Target, a family 8 glycosyl transferase from Cyanophyceae: MNIAEKSFCFCTLALGEKYRLMVKELANDLQQYSSGTKLIVGTDKPNDFDSEPNIIAFKLNQQGVLHCYNDKRFVLEKALLNFKTAIYIDADTKIVETIPNDLLFPAGLIGCHKNMFEHITRYRPQDVEKLTKMSLKLNIKFEEAQWIGESLFIITKDAGKEQDFLKTWSKLATYSELRGMYSGEGNIMGLAAAKVGWQINKSESWDFLKQISQHLDASRQRSKQAFWSYFKSKLAYHYRLNKIRLLALKDFSFYYL

Starting nanobody: QVQLVESGGGLVQPGGSLRLSCAASGFTFEDYNMNWVRQPPGKGLEWVSGIGAYTGLITYADSVEGRFTIIRDNDKKMVYLQMTSLKTEDTAVYYCARENPNKLGPGQPALDVEGQGTQVTVSS

Structure prediction before any mutation:
């Protein structure tokens, strides 16, 4: 007897033992509050999840040069190949209430959002010139671009625009990292959304999910960033940077000019 | 009508190199994640490498990382596997496979193995 498959899934990253353990707690919350819901996990050790009935794990090593923030795109790609709607949520999130099976998700990108120029002039003024240049390369109006909140966002298939969104996000992630911009994926996602004609909205479904979820604390994200050892980070940094330098030669004019 | 035709296998000494090719037809190649899997003598299928359709994510099994390179050419509808530093334990029939976009199995994606494969034999 087949159980009806839900139209949505959750997805997240679990790179390293700390986050693999957190993801198991998130999966337990989903079993309790959203029976039958799958969690798609990009992880360095997918076999750690062989006994977890609601986790679908796939092998993913960090691809971002310094940080894994743009690596979220890989779990969204996996999720959207198999589900109409993918809910990205940070691994260090607790779900504390029942999730209805019949939540409705508008097509496109849903999340917390702000005008990008207003956001970056307040919080990341050093990135204004780079993001403006990226908008020009994409032939979009920078003043109309939006920032999206990075810890909880939802993508629902939109007649193939989700494919172009992922392609654009990937190009911008590489472009920005080649120029030393290793964080701020909510701006990169916002530019990719603008390129495909998406207006980022909050919906009742996003508001509900935000209300029923709790980040365990911000120190875990800060601790993850702050405690990389210099030597290990330096070797990995150079390896990944040279890897994307070589890959970017396939589209020299976009990445280098 | 989906066709995946593997080629480029052969006999090679340990430490040698081979480049496998996979010609795809009968489907929209650029919309599918593509993978290489292998079947060593007397064993089941073992996943080797994958390459993403849209993000371009490249992944490798631990046993081949650093030695094998997967390459995709959407214009030619081809997937390649460049193998170097070959070991006797790499001896297997190699298949290319497209990822089934409508199903995910626990622990790994569902893969459509359609072709005859190509034999790689690493022997002194």

The site centres on a target helix carrying Phe74, Glu77, Lys78, Leu81 and Asn82. It is flanked by a strand running from Ile56 to Lys59, the loop that follows, and another helix bearing Gln163, Leu166 and Lys167. Numbering is sequential along each chain and follows no antibody scheme. All structures and binding outcomes here are computed predictions, not measurements. Each variant is made from, and compared with, the best design so far, called the reference.

With p.Ile58Ala, predicted affinity is lower, and the starting nanobody remains the reference. Binder Ile58 has no consistent contact with the target, and the alanine variant cannot be placed reliably, so contacts do not explain the loss. The isoleucine may support the nanobody's own structure.

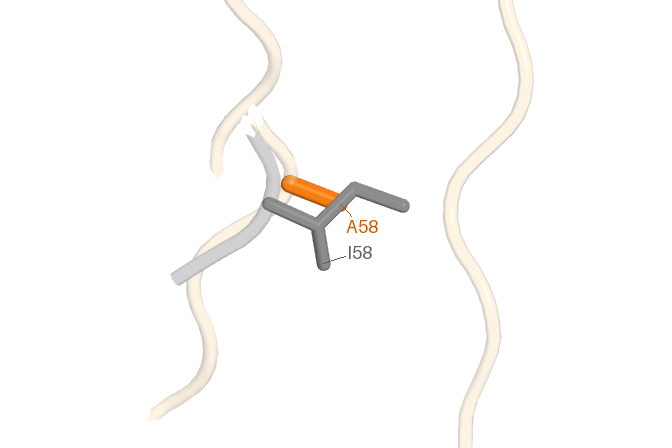
Close-up of p.Ile58Ala, with the old side chain gray and the new one orange; target residues, blue in close-ups, are too distant to appear here. Here and below, any dashes link polar atoms that lie close in one sampled model; the text goes by what most predictions agree on, which may be fewer bonds.

The replacement p.Pro101Phe raises predicted affinity and is carried forward. Proline only grazes target Leu81 and Asn82, whereas phenylalanine lies against target Ile40, Ile56, Lys78 and Asn82 and makes a backbone hydrogen bond to Asn82. Both the larger nonpolar surface and a backbone freed from the proline ring could contribute.

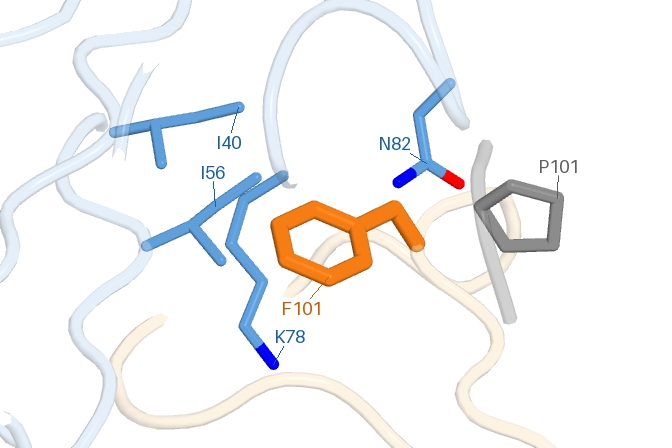
The p.Pro101Phe site with target Ile40, Ile56, Lys78 and Asn82, the old binder overlaid on the new pose.

Predicted affinity is far lower with p.Leu57Trp, which is discarded. Binder Leu57 nestles against target Leu60, Gln63 and Phe74. The tryptophan variant has no dependable pose, but a reasonable inference is that an indole is too bulky for a space that suits leucine.

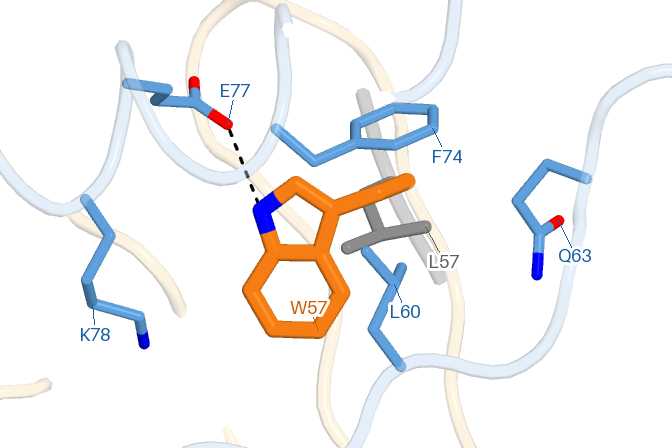
The p.Leu57Trp site with target Leu60, Gln63, Phe74, Glu77 and Lys78.

The pair p.Gly52Phe/p.Leu104Ile gives far higher predicted affinity and becomes the reference. Where glycine hardly reaches target Glu77, the new ring meets target Phe58, Phe74, Glu77 and Lys78. Binder residue 104 touches target Ile56 as either leucine or isoleucine. Filling the space at 52 looks the likelier cause, although the two replacements are not tested separately.

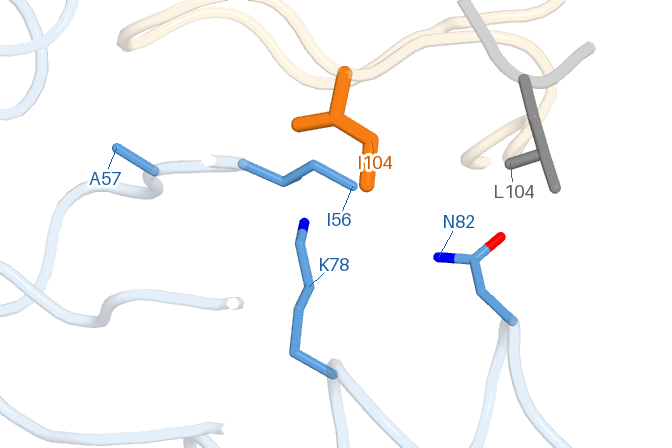
The p.Leu104Ile site with target Ile56, Ala57, Lys78 and Asn82, the old binder overlaid on the new pose.

For p.Asn33Asp, predicted affinity is lower, so asparagine stays. It has only glancing contact with target Glu77 and Leu81. Aspartate gains a salt bridge to target Lys78 but also brings its negative charge close to Glu77, and that repulsion plausibly outweighs the new ion pair.

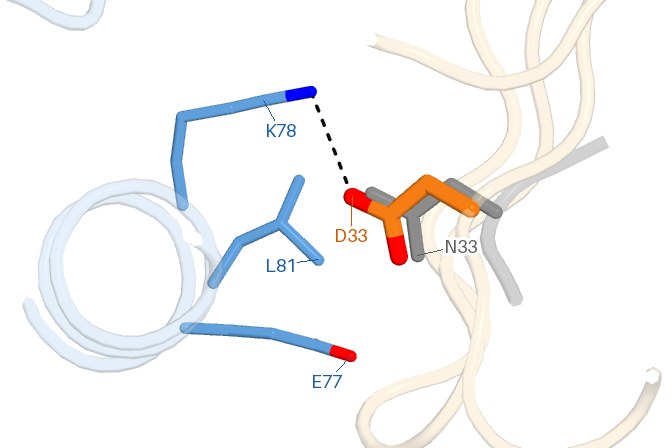
The p.Asn33Asp site with target Glu77, Lys78 and Leu81.

Combining p.Tyr54Gly/p.Thr55Ser lowers predicted affinity sharply, and the reference stands. Binder Tyr54 rests against target Glu77, Gln163 and Lys167, while binder Thr55 contacts target Arg73, Phe74, Glu77 and Leu166. Both hydrogen-bond to Glu77, and the tyrosine also to Gln163. The variant yields no trustworthy pose; lost packing and a more flexible loop are both possible causes.

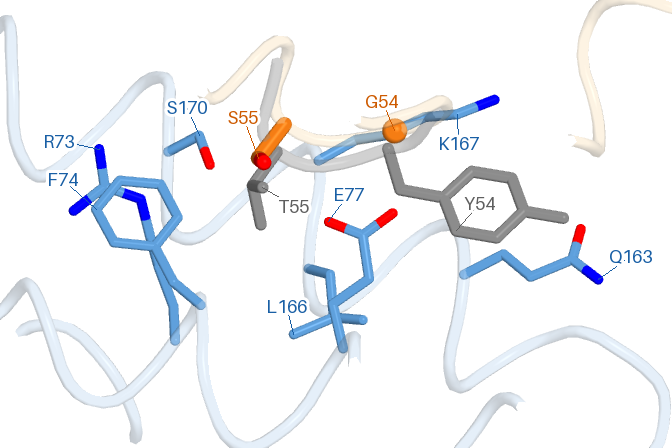
The p.Tyr54Gly/p.Thr55Ser variant laid onto the earlier pose, near target Arg73, Phe74, Glu77, Gln163, Leu166 and Lys167.

With p.Phe52Thr/p.Glu99Gln, predicted affinity is far lower, and neither replacement is kept. Threonine hydrogen-bonds to target Glu77 but gives up the ring's contacts with target Phe58, Phe74 and Lys78. Neutral glutamine loses the salt bridge from binder Glu99 to Lys78. The pose also shifts, and binder Ala53 loses its backbone hydrogen bond to Glu77, so the damage cannot be assigned to one change.

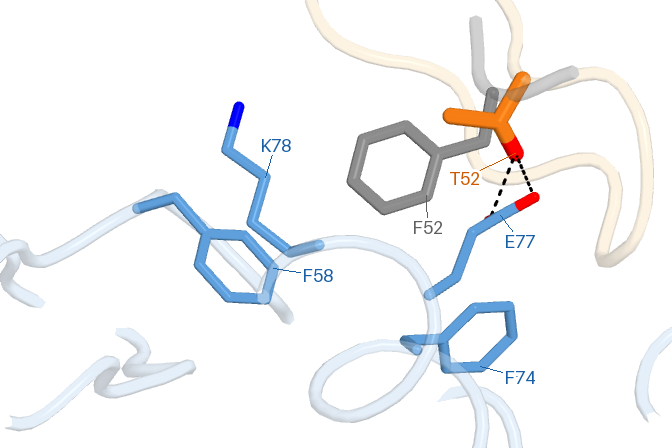
The p.Phe52Thr site with target Phe58, Phe74, Glu77 and Lys78.

The variant p.Pro106Gly leaves predicted affinity essentially unchanged and is not adopted. Proline skims target Phe49 and Asp50, and glycine skims Asp50 alone, suggesting a peripheral position with little to lose.

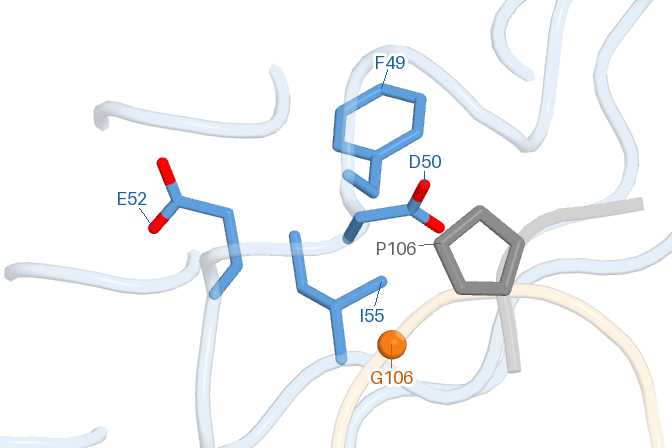
The p.Pro106Gly site with target Phe49, Asp50, Glu52 and Ile55, the old binder overlaid on the new pose.

Adding a hydroxyl through p.Phe52Tyr makes predicted affinity far lower, so phenylalanine is retained. Tyrosine still lies against target Phe58 and Glu77, but it loses target Phe74 and trades packing against target Lys78 for a hydrogen bond. The site probably lacks room for the hydroxyl, or fails to repay the cost of removing it from water.

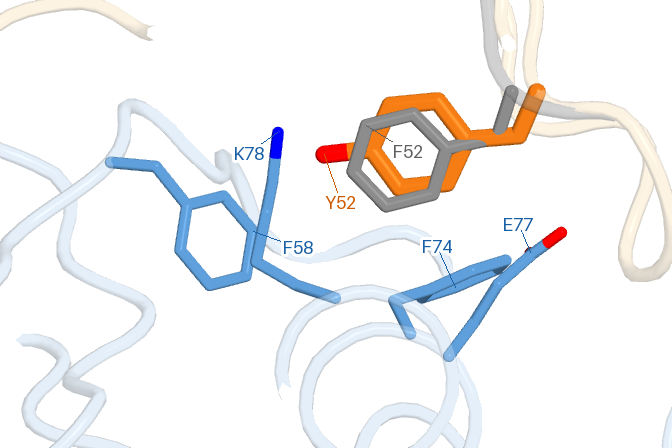
The p.Phe52Tyr site with target Phe58, Phe74, Glu77 and Lys78.

Predicted affinity is higher with p.Phe101Lys, which becomes the reference. By this stage binder Phe101 packs only against target Leu81. Lysine keeps that contact, presumably through its methylene chain, and binder residues 100, 101 and 103 all gain backbone hydrogen bonds to target Asn82. The benefit may lie in how the loop settles, since no new salt bridge appears.

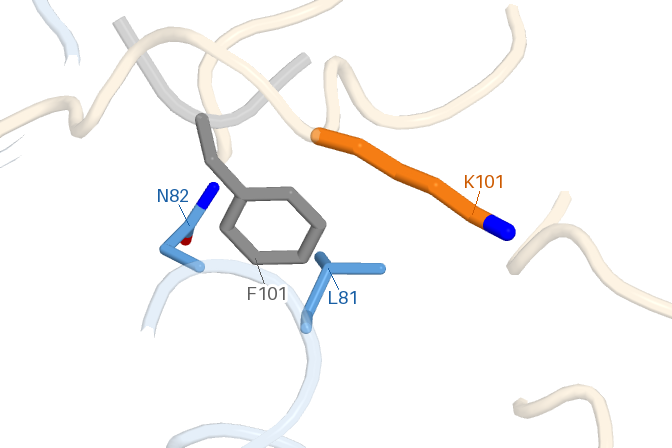
The p.Phe101Lys site with target Leu81 and Asn82, the old binder overlaid on the new pose.

The double replacement p.Thr55Ala/p.Leu57Thr has much lower predicted affinity and is dropped. Alanine lacks the hydroxyl that bonds to target Glu77 and, of its predecessor's packing partners, keeps only target Phe74. Threonine at 57 no longer reaches target Leu60, and binder Ala53 loses its bond to Glu77. New hydrogen bonds to target Ser170 and Asn61 evidently do not compensate, though each replacement's share of the loss is unknown.

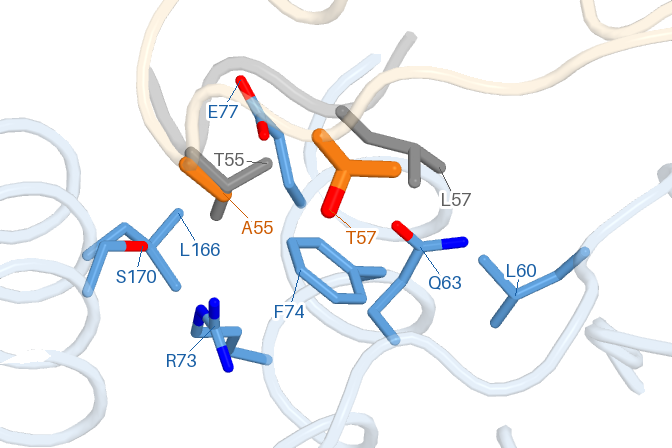
The p.Thr55Ala/p.Leu57Thr sites with target Leu60, Gln63, Arg73, Phe74, Glu77, Leu166 and Ser170.

With p.Asn102Gly/p.Gly107Lys, predicted affinity rises, and both are carried forward. Binder Asn102 only brushes target Ile3 and Asn82, whereas glycine makes a main-chain hydrogen bond with the backbone of target Leu81. Lysine at 107 forfeits a similar bond to target Ala57 and finds no lasting partner. Binder Gln108 gains packing against target Ile56 and a hydrogen bond to target Lys78, while binder residues 100 and 101 lose their bonds to Asn82. This suggests a loop rearrangement that either replacement could drive.

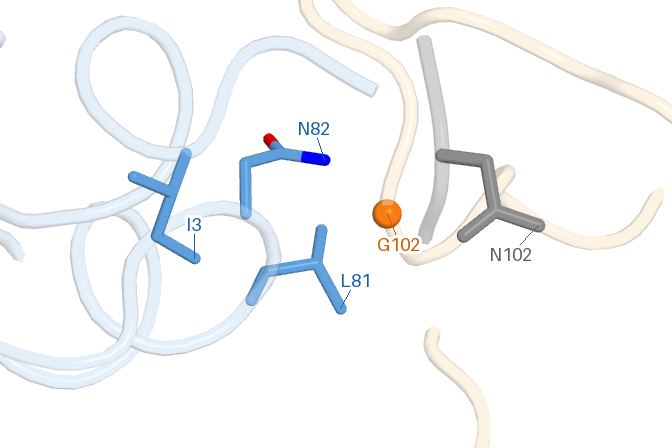
The p.Asn102Gly site with target Ile3, Leu81 and Asn82.

Predicted affinity holds about level with p.Asn100Phe, so the reference is unchanged. Asparagine sits at the fringe of target Leu81 and Asn82. Phenylalanine gains a backbone hydrogen bond to Asn82, but binder Gln108 loses its Ile56 contact and its bond to Lys78 on the target, and the changes may cancel.

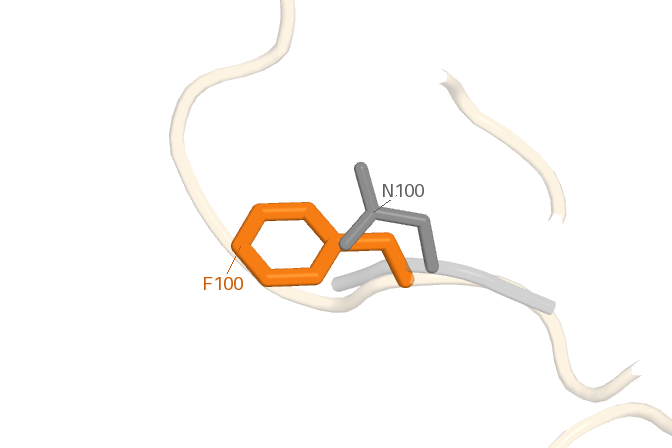
The p.Asn100Phe site, with no target residue near enough to draw.

The replacement p.Lys101Met lowers predicted affinity, and lysine stays. Both side chains lean on target Leu81, so the contacts offer no clear explanation. Lysine's advantage over both methionine and phenylalanine would fit a partly exposed position that prefers a charged tip.

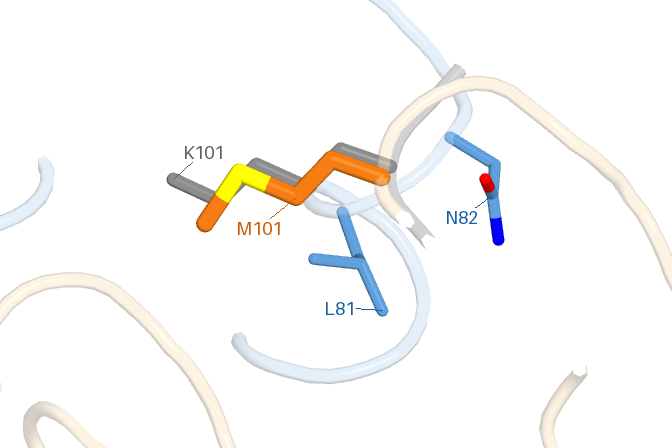
The p.Lys101Met site with target Leu81 and Asn82.

For p.Asn33Val/p.Glu99Pro, predicted affinity is far lower, and the pair is set aside. Both new residues touch target Leu81, but the salt bridge from binder Glu99 to target Lys78 is gone, and proline may also distort the loop. Both variants lacking Glu99 fare badly, which suggests the bridge matters, although each carries a second replacement.

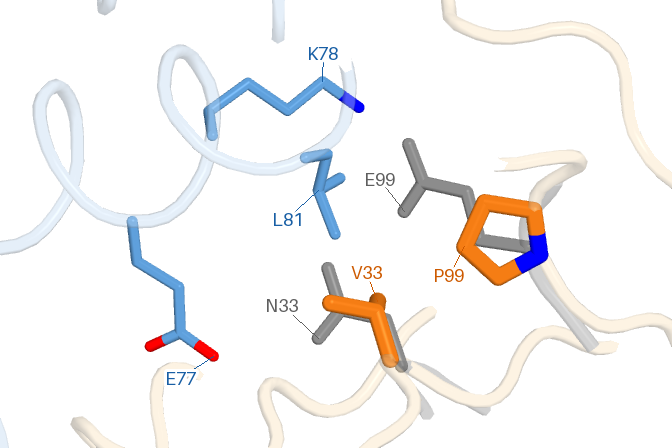
The p.Asn33Val/p.Glu99Pro sites with target Glu77, Lys78 and Leu81.

The variant p.Tyr54Phe/p.Asn100Val has about the same predicted affinity as the reference and is not taken up. Phenylalanine preserves the backbone bond to target Glu77 and the packing against target Glu77, Gln163 and Lys167, while losing the hydrogen bond to Gln163 and the contact with target Leu166. Binder residue 100 remains marginal. At 54, the ring seems to matter more than its hydroxyl.

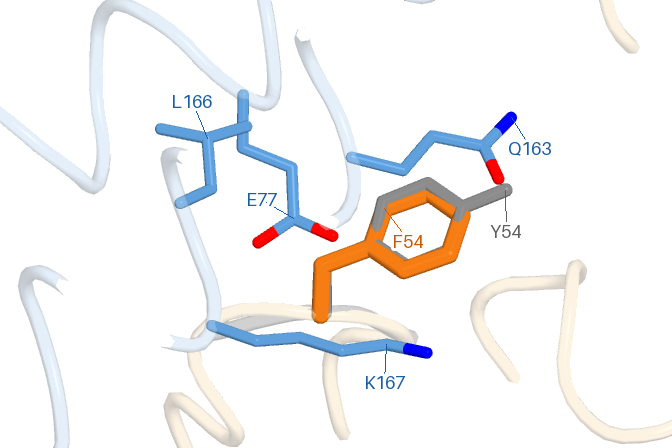
The p.Tyr54Phe site with target Glu77, Gln163, Leu166 and Lys167.

The best design is therefore p.Gly52Phe/p.Pro101Lys/p.Asn102Gly/p.Leu104Ile/p.Gly107Lys, with a confidently modelled interface and far higher predicted affinity than the starting nanobody.

Final sequence: QVQLVESGGGLVQPGGSLRLSCAASGFTFEDYNMNWVRQPPGKGLEWVSGIFAYTGLITYADSVEGRFTIIRDNDKKMVYLQMTSLKTEDTAVYYCARENKGKIGPKQPALDVEGQGTQVTVSS

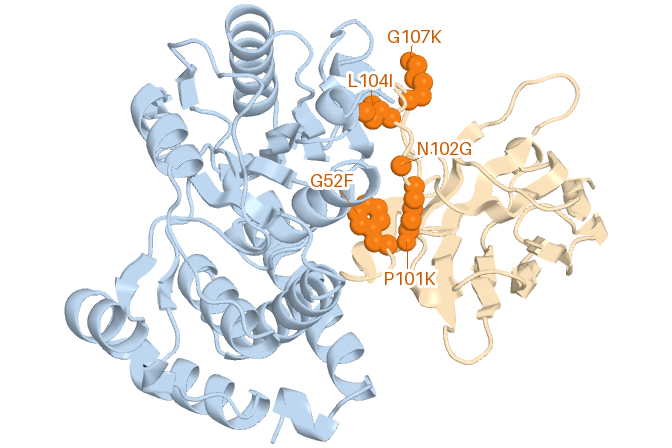
The whole final complex, with the target pale blue, the binder pale orange and side chains that differ from the start as orange spheres.

Against this target, the predictions favor a closely fitted binder segment from 52 to 57. That means phenylalanine at 52 against target Phe58, Glu77 and Lys78, an aromatic ring at 54 against target Gln163 and Lys167, and leucine at 57 beside target Leu60 and Phe74. Threonine at 55 adds its hydroxyl to the backbone hydrogen bonds that binder residues 53 to 55 make with target Glu77.

In the binder's long loop, they favor glutamate at 99 facing target Lys78, lysine at 101 over target Leu81, and a backbone able to bond with target Leu81 and Asn82, as seen with glycine at 102. Binder Ile104 and Gln108 cover target Ile56. Elsewhere, binder Asp62 pairs with target Lys59, though no variant tests that bridge. Binder positions 100 and 106 appear tolerant.

The predictions argue against tyrosine at binder position 52, tryptophan at 57, alanine at 58 and aspartate at 33, and against the paired changes that trim 54, 55 and 57 or remove the charge at 99. A new hydrogen bond or salt bridge is not expected to help here if it costs close packing or brings like charges together.